The target is a bacterial Peptidase A2 domain-containing protein.

Target sequence: MPQLEFEYQFNYRPFVLETASQKTLTPPFPVIEIALAHNDLTRTALALIDSGSTFSLFSRELADVLGIEVLQGRVQKLSTLGGPLLAYGHEIDLEITPNLHYKTEVLFSEYPIPRNLLGHNGFLDRVAVALRSKYGLIYLHPEI

Starting minibinder sequence: MKRVRLIEDEIIILDEENADDPDDYEYELHYLDKDGEEIDSEDEDDYTIVYTKLTDKNGKVVAKTISTYEVD

Predicted complex (target, then binder):
């Protein structure tokens, strides 16, 4: 199938995970660097590609530095391992690469979260992703 | 040009339970320069570090974030 060619490649990345009792460096996960843009401000962020998430979810502080009034967005109540979490929908410019960017809705959490997520609506429904965990490789192709 | 690249992000969750009501927590955001000195909100485009703190109604810090950005 010709549409399964992959234009972009990324590597898996570790990140620091810290709780009250310990600080650890995770194994490499399918985390990529993306950019969010709003009102001529652009900030990069690390986000986990997460096929288990309906929406993309970003931490509160990223919205704040982009000048987004988080609580003005459409509210969503999410189930997390820590219990319910309120998140708010906002339209932003999502940049996967300088040549692959588009406007989409994402959620911003009301409070800081342990990692940003790239979910189905607005990301996995716009790109094809192949994960080669054995080699720490991510392939990505636009389908928009 | 206001493109700013995140180079390090530390998120510390001291209490793993989320609040059901936004008014149950106090959220603070602080812009810091490269030396860790707080910058006035009017100078928020000059930061290198964004520090946030989440405090419950009893004064207990339940989460902190420290995000370090590279400025071109």
């Amino acid at each position: 199938m010709p549409q399964l060619e992959f234009e972009y490649q990324f590597n898996y990345r570790p990140f620091v995970l810290e709780t009250a009792s310990q600080k650890t460096l995770t194994p490499p996960f399918p985390v990529i660097e993306i950019a969010l843009a709003h009102n001529d401000l652009t900030r990069t962020a690390l986000a986990l590609i997460d096929s288990g998430s309906t929406f993309s979810l970003f931490s509160r502080e990223l919205a704040d530095v982009l000048g987004i009034e988080v609580l003005q967005g459409r509210v969503q109540k999410l189930s997390t391992l820590g219990g319910p979490l309120l998140a708010y929908g906002h339209e932003i410019d999502l940049e996967i690469t300088p040549n692959l960017h588009y406007k989409t809705e994402v959620l911003f959490s009301e409070y800081p979260i342990p990692r940003n997520l790239l979910g189905h609506n607005g990301f996995l429904d716009r790109v094809a992703v192949a994960l080669r965990s054995k080699y720490g490789l991510i392939y990505l192709h636009p389908e928009i | 040009m206001k493109r700013v690249r995140l180079i390090e992000d530390e998120i510390i969750i001291l209490d793993e339970e989320n609040a059901d009501d936004p008014d149950d927590y106090e959220y603070e955001l602080h812009y810091l320069d490269k030396d860790g000195e707080e910058i006035d909100s009017e100078d928020e485009d000059d930061y290198t570090i964004v520090y946030t703190k989440l405090t419950d109604k009893n004064g207990k810090v339940v989460a902190k974030t420290i995000s370090t950005y590279e400025v071109d």

Every effect described here rests on a computer's assessment of a predicted interface, so neither structures nor outcomes are measured.

Q: What happens when the binder receives M1K and I11F? Its Met1 has no steady contact, while its Ile11, in the first strand, rests against target Pro114.

A: The modelled interface improves greatly, and this candidate becomes the reference, the design that later changes build on. Binder Phe11 spreads across target Pro112, Ile113 and Pro114, and binder Lys1 meets target Asp40. The binder gains backbone hydrogen bonds to target Asp40 and Ala20 and a salt bridge to target Arg43, though its Asn18 loses bonds to target Thr80 and Gly82. A broad ring plausibly suits the nonpolar, proline-rich loop, but neither change is tested alone.

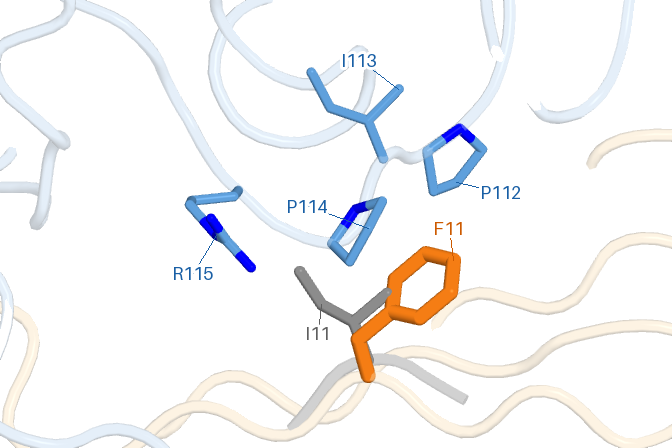
I11F beside target Pro112, Ile113 and Pro114, with the old side chain gray, the new one orange and target residues blue. In every panel, a dashed line is a polar contact in that particular model; the description keeps to bonds found in a majority of the models.

Q: How about R3D, E10M, I13L and Y27G? Binder Arg3 and Glu10 form salt bridges with target Glu95 and Lys23, respectively. Binder Ile13 pairs its backbone with target Glu18 and Ala20, and binder Tyr27 hydrogen-bonds to target Asp64.

A: The modelled interface deteriorates sharply, and the binder cannot be placed reliably. Aspartate may repel target Glu95, while glycine removes both a ring and its hydrogen-bonding hydroxyl.

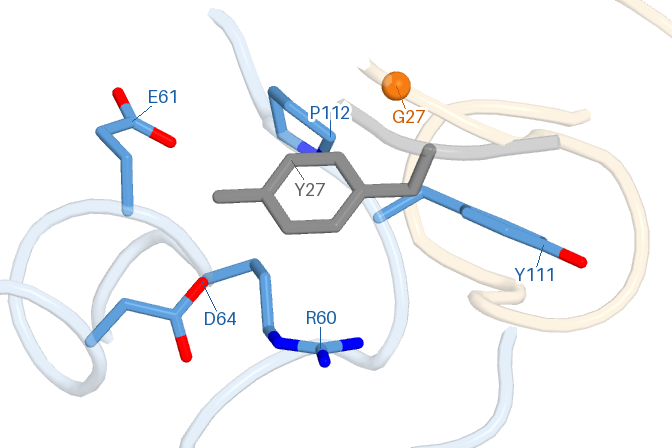
Y27G, overlaid on the reference pose, near target Arg60, Asp64 and Pro112.

Q: What do D20N and E44I do? Binder Asp20 has no steady partner, and binder Glu44, in a loop, forms the salt bridge to target Arg43.

A: Together they make the modelled interface deteriorate badly. Binder Asn20 still has no partner, Ile44 only grazes the target's Arg43, and binder Lys2 loses its backbone bond to target Asp40. The missing charge pair may matter in this particular setting.

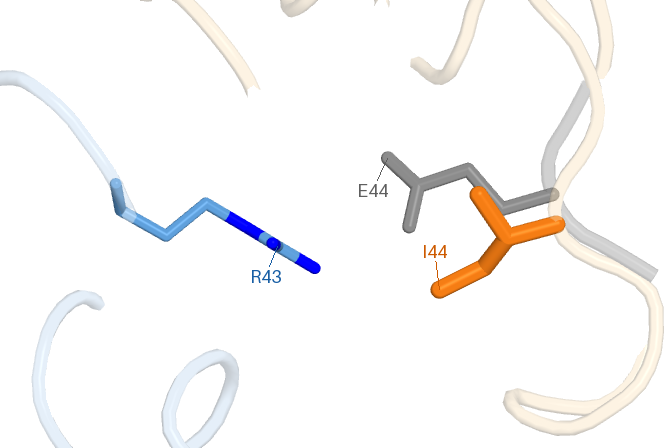
E44I next to target Arg43.

Q: And K2A, D23E, D24A and E44Y? In the binder's loops, Lys2 makes backbone bonds to target Asp40 and Thr42, Asp23 lies near target Glu110, Asp24 brushes target Tyr111, and Glu44 pairs with target Arg43.

A: A large deterioration of the modelled interface follows, leaving no trustworthy pose. The salt bridge is removed again, but its share of the damage is unknown.

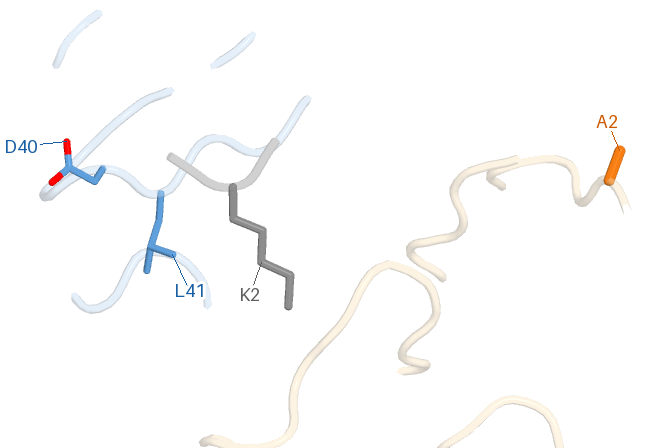
K2A, overlaid on the reference pose, beside target Asp40 and Leu41.

Q: What comes of K1M, R3K, F11D and I13E? Binder Lys1 touches target Asp40, Arg3 pairs with target Glu95, Phe11 covers the target's proline-rich loop, and Ile13 bonds to the backbone of target Glu18 and Ala20.

A: The modelled interface deteriorates severely, and the prediction settles on no clear arrangement. An acid probably fits poorly against the nonpolar loop, and another may be unwelcome near target Glu18.

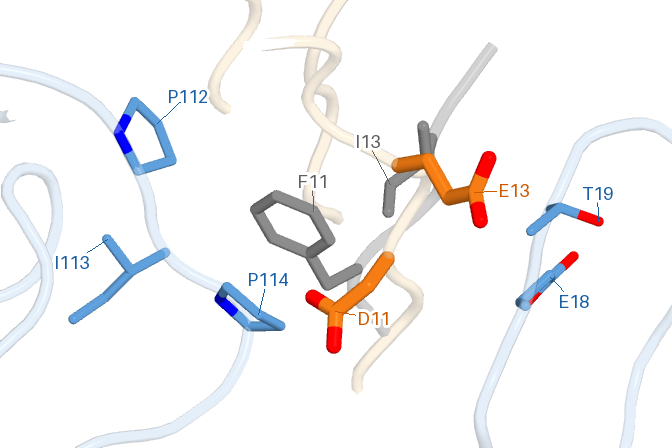
F11D and I13E, overlaid on the reference pose, with target Glu18, Thr19 and Pro112 to Pro114.

Q: How does a candidate with R3K, F11E, P22G and T65K fare? Binder Arg3 and Phe11 have the same partners as before. Binder Pro22 bonds through its backbone to target Tyr111, and Thr65 leans on target Glu61 and Pro112.

A: Its modelled interface deteriorates heavily, with no dependable contacts to read. Charge at binder position 11 is again a suspect, although glycine could also loosen the loop around position 22.

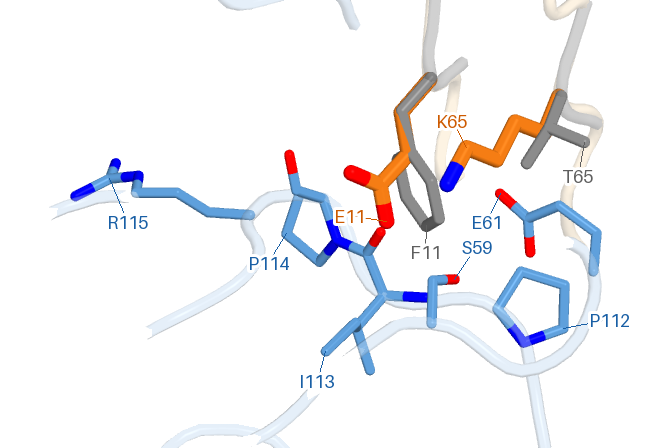
F11E and T65K, overlaid on the reference pose, near target Glu61 and Pro112 to Pro114.

Q: What about V4Q, A19Y, Y25I and T65S? Binder Val4 pairs its backbone with target Thr42 and Thr44 and lies against target Arg43. The binder's helical Ala19 has no steady contact, its Tyr25 touches target Tyr111, and its Thr65 meets target Glu61 and Pro112.

A: The modelled interface improves, and all four changes enter the reference. Binder Gln4 keeps the backbone pairing and adds a hydrogen bond to target Arg43. Binder Tyr19 reaches target Tyr111 and bonds to the backbone of target Pro112. These gains may outweigh the contact given up by binder Ile25 and Ser65.

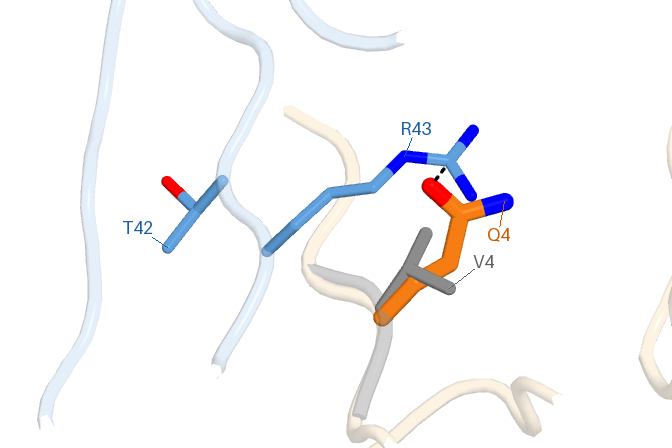
V4Q beside target Thr42 and Arg43.

Q: What follows from R3L, I13L, P22G and Y31L? Binder Arg3 pairs with target Glu95, Ile13 with the backbone of target Glu18 and Ala20. Binder Pro22 and Tyr31 rest on target Tyr111 and Val65, respectively.

A: The modelled interface deteriorates steeply, and the binder's position becomes uncertain. A lost salt bridge and a floppier loop are both possible causes.

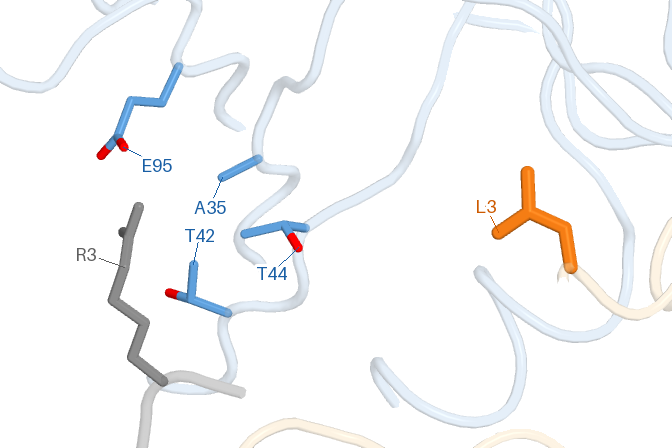
R3L, overlaid on the reference pose, near target Thr42, Thr44 and Glu95.

Q: What is the effect of K2R and D20E? Binder Lys2 makes backbone bonds to target Asp40 and Thr42, and binder Asp20 now touches target Gly82.

A: The modelled interface holds about level, so the reference stays. Both new residues keep those contacts, and binder Lys1 adds a backbone bond to target Asp40. Preserving both charges probably leaves little to distinguish the designs.

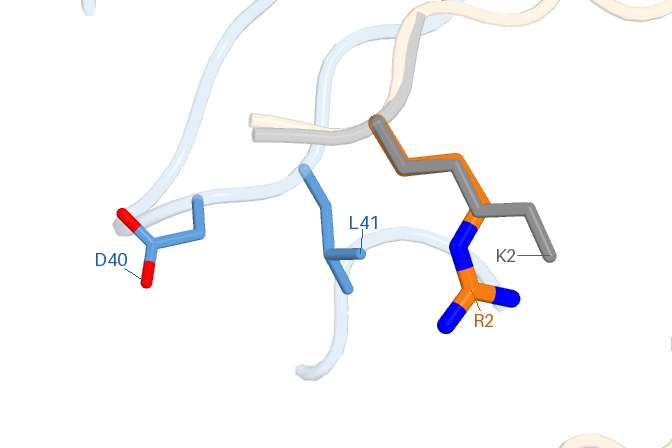
K2R beside target Asp40 and Leu41.

Q: How do R3E, L29F, Y31I and L54I play out? Binder Arg3 pairs with target Glu95. On the binder's strands, Leu29 meets target Glu61 and Asp64, Tyr31 meets target Val65, and Leu54 meets target Tyr111 and Pro112.

A: They bring a major deterioration of the modelled interface, and no convincing pose emerges. Glutamate may repel target Glu95, and the reshaped side chains may fit the target's helix less well.

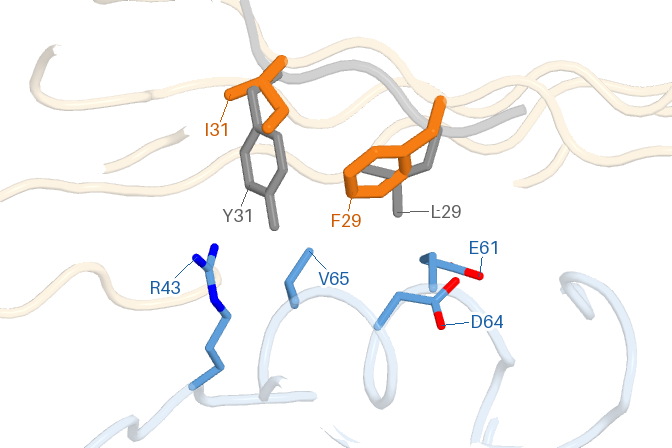
L29F and Y31I, overlaid on the reference pose, facing target Glu61, Asp64 and Val65.

Q: What if the changes are R5K, L6F, E10D and Y27L? Binder Arg5 forms a salt bridge with target Glu33, Leu6 bonds through its backbone to target Thr44, and Glu10 sits near target Glu18. Binder Tyr27 touches target Arg60 and Pro112 and bonds to target Asp64.

A: The modelled interface deteriorates greatly, with no reliable placement. Leucine cannot supply tyrosine's hydrogen bond, and phenylalanine might crowd the strand pairing, but these effects cannot be separated.

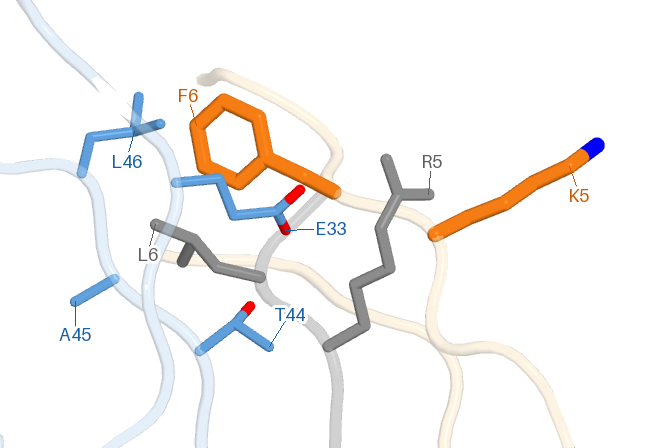
L6F and R5K, overlaid on the reference pose, near target Glu33, Thr44 and Leu46.

Q: Where do Q4N, Y19I, E44Y and Y69D lead? Binder Gln4, Glu44 and Tyr69 all contact target Arg43, while binder Tyr19 engages target Tyr111 and Pro112.

A: The modelled interface deteriorates drastically, and the pose is unresolved. Disturbing several neighbours of target Arg43 at once may be costly, as may losing the tyrosine's bond to target Pro112.

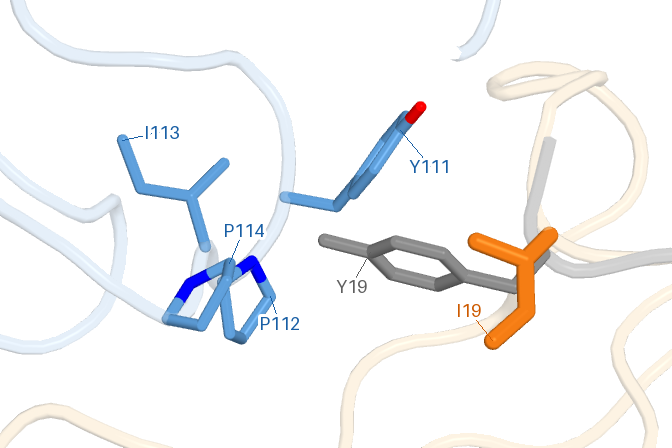
Y19I, overlaid on the reference pose, beside target Tyr111 to Pro114.

Q: What about E10D with F11M? Binder Glu10 lies close to the like-charged target Glu18, and binder Phe11 covers target Pro112, Ile113 and Pro114.

A: Here the modelled interface deteriorates sharply, and the binder finds no assured position. Methionine is nonpolar too, so the loop may need a ring's flat shape, though the shorter acid could also be responsible.

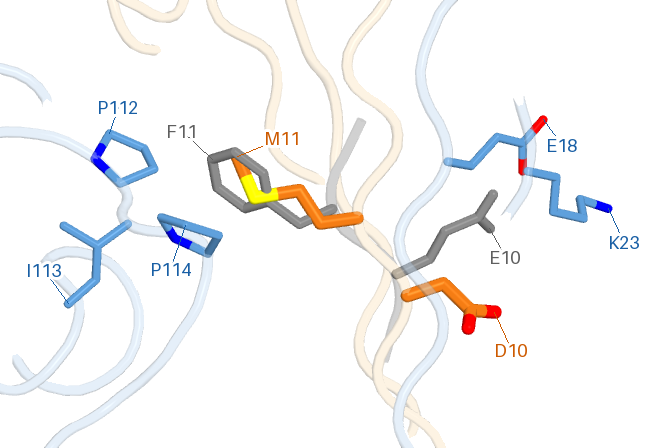
F11M and E10D with target Glu18, Lys23 and Pro112 to Pro114.

Q: How does the binder respond to Q4L, D20N, L29I and E44I? Its Gln4 hydrogen-bonds to target Arg43, with which its Glu44 forms a salt bridge. Its Asp20 touches target Gly82, and its Leu29 touches target Glu61 and Asp64.

A: The modelled interface improves, making this candidate the reference. Binder Leu4 retains the backbone pairing and lies against target Arg43, which binder Ile44 only skims. Binder Asn20 and Ile29 keep their predecessors' contacts. D20N and E44I did badly as a pair earlier, so context matters. Perhaps leucine against the arginine's nonpolar stem makes the salt bridge dispensable, but the contacts do not settle it.

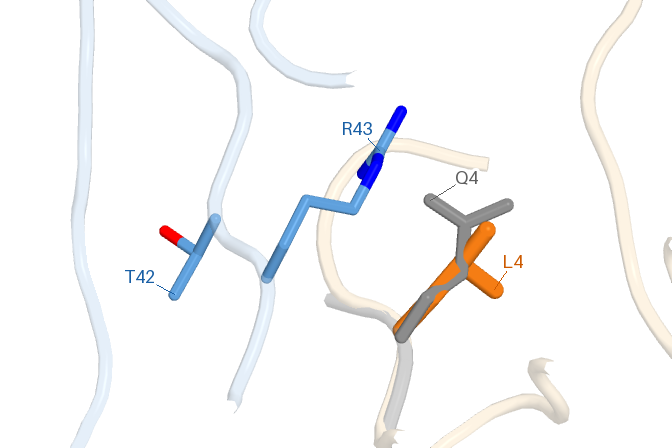
Q4L beside target Thr42 and Arg43.

Q: What do L6H, I25F, S65M and Y69D bring? The backbones of binder Leu6 and Ile25 bond to target Thr44 and Tyr111, respectively. Binder Ser65 brushes target Glu61, and Tyr69 rests on target Arg43.

A: The modelled interface deteriorates severely, leaving the pose in doubt. Trading leucine and tyrosine for more polar residues may strip useful packing from around the target strand.

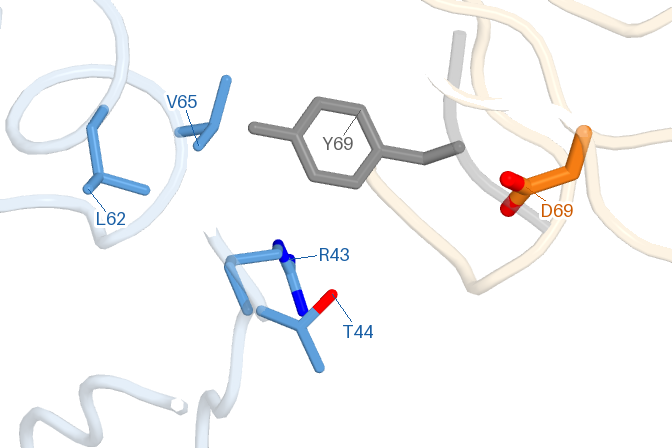
Y69D, overlaid on the reference pose, near target Arg43, Thr44 and Val65.

Q: And L4F, R5Q, L6I and E10N? Along the binder's first strand, Leu4 pairs with target Thr42 and Thr44, Arg5 with target Glu33, and Leu6 with target Thr44, while Glu10 sits near target Glu18.

A: Deterioration of the modelled interface is large, and no credible pose remains. Any relief from removing a like charge seems outweighed, possibly by the lost salt bridge or by altered shapes along the strand.

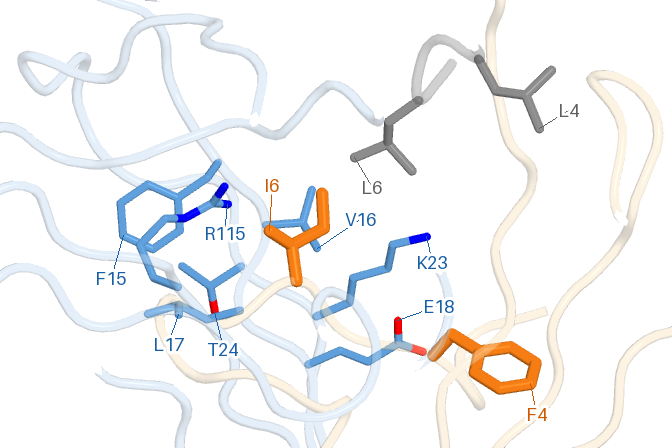
L6I and L4F, overlaid on the reference pose, with target Phe15 to Glu18, Lys23 and Arg115.

Q: What happens with R3Y, I12Y, L54V and D72S? Binder Arg3 contacts target Thr42 and Glu95, Ile12 touches target Glu18, Leu54 touches target Tyr111 and Pro112, and Asp72 grazes target Thr44.

A: The modelled interface deteriorates. Binder Tyr3 lies across target Thr42 and Thr44 without the salt bridge, and Tyr12 still meets target Glu18. Binder Val54 reaches only target Pro112, and binder Ser72 has no steady partner. The new packing probably fails to repay those losses.

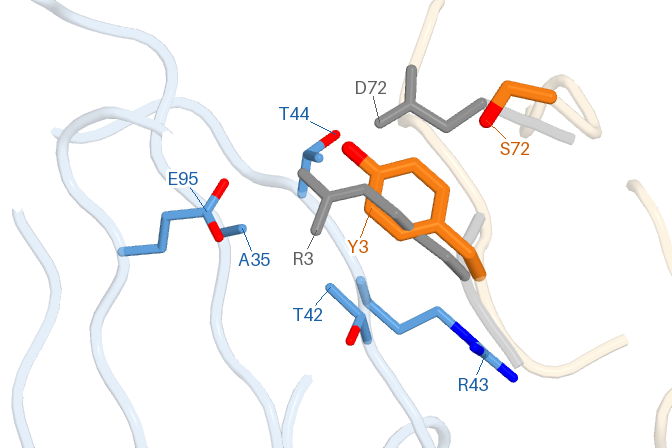
R3Y and D72S near target Thr42, Thr44 and Glu95.

Q: How about N20H and D72Y? Binder Asn20 rests on target Gly82, and binder Asp72 lightly touches target Thr44.

A: With this pair the modelled interface deteriorates. Yet binder His20 adds a hydrogen bond to the backbone of target Gly82, and binder Tyr72 settles against target Thr44. The contacts do not explain the result.

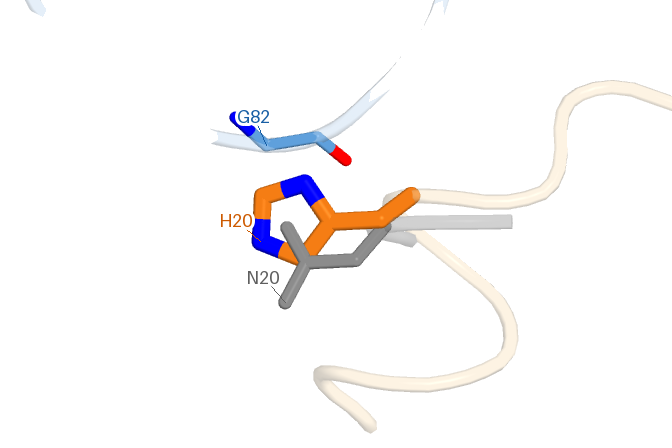
N20H beside target Gly82.

The best design overall is therefore the reference made by Q4L, D20N, L29I and E44I. Relative to the start it carries M1K, V4L, I11F, A19Y, D20N, Y25I, L29I, E44I and T65S, and its modelled interface is greatly improved and confidently predicted.

Final sequence: KKRLRLIEDEFIILDEENYNDPDDIEYEIHYLDKDGEEIDSEDIDDYTIVYTKLTDKNGKVVAKSISTYEVD

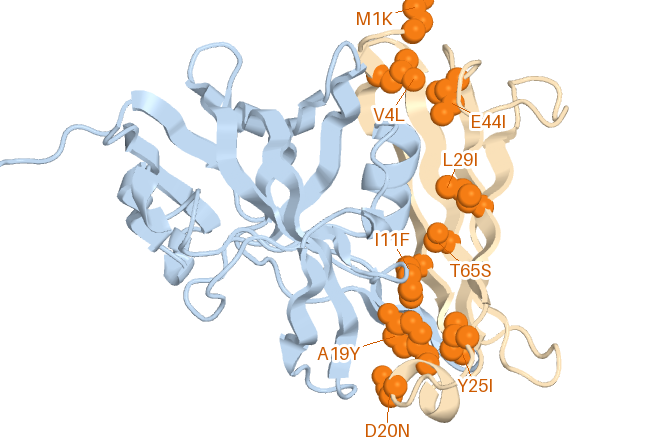
The final complex, with the target pale blue, the binder pale orange and side chains that differ from the start as orange spheres.

The predictions favor a binder whose first strand pairs its backbone with the target in two places: around position 4 with target Thr42 and Thr44, and at position 13 with target Glu18 and Ala20. They favor arginines at binder positions 3 and 5, facing target Glu95 and Glu33, and leucine or glutamine at position 4, joining binder Tyr69 against target Arg43.

For the target loop from Tyr111 to Pro114, they favor aromatic and nonpolar cover from binder Phe11 and Leu54, with a hydrogen bond from binder Tyr19. Against the target helix, the best design keeps Tyr27 bonded to target Asp64 and an aliphatic side chain at position 29.

They disfavor candidates that replace binder Phe11, Arg3, Arg5, Leu6, Glu10, Tyr27 or Tyr69, or put glycine at position 22, although each such change came with others. The salt bridge from binder position 44 appears dispensable in at least one setting, and extra contacts alone do not guarantee a better predicted interface.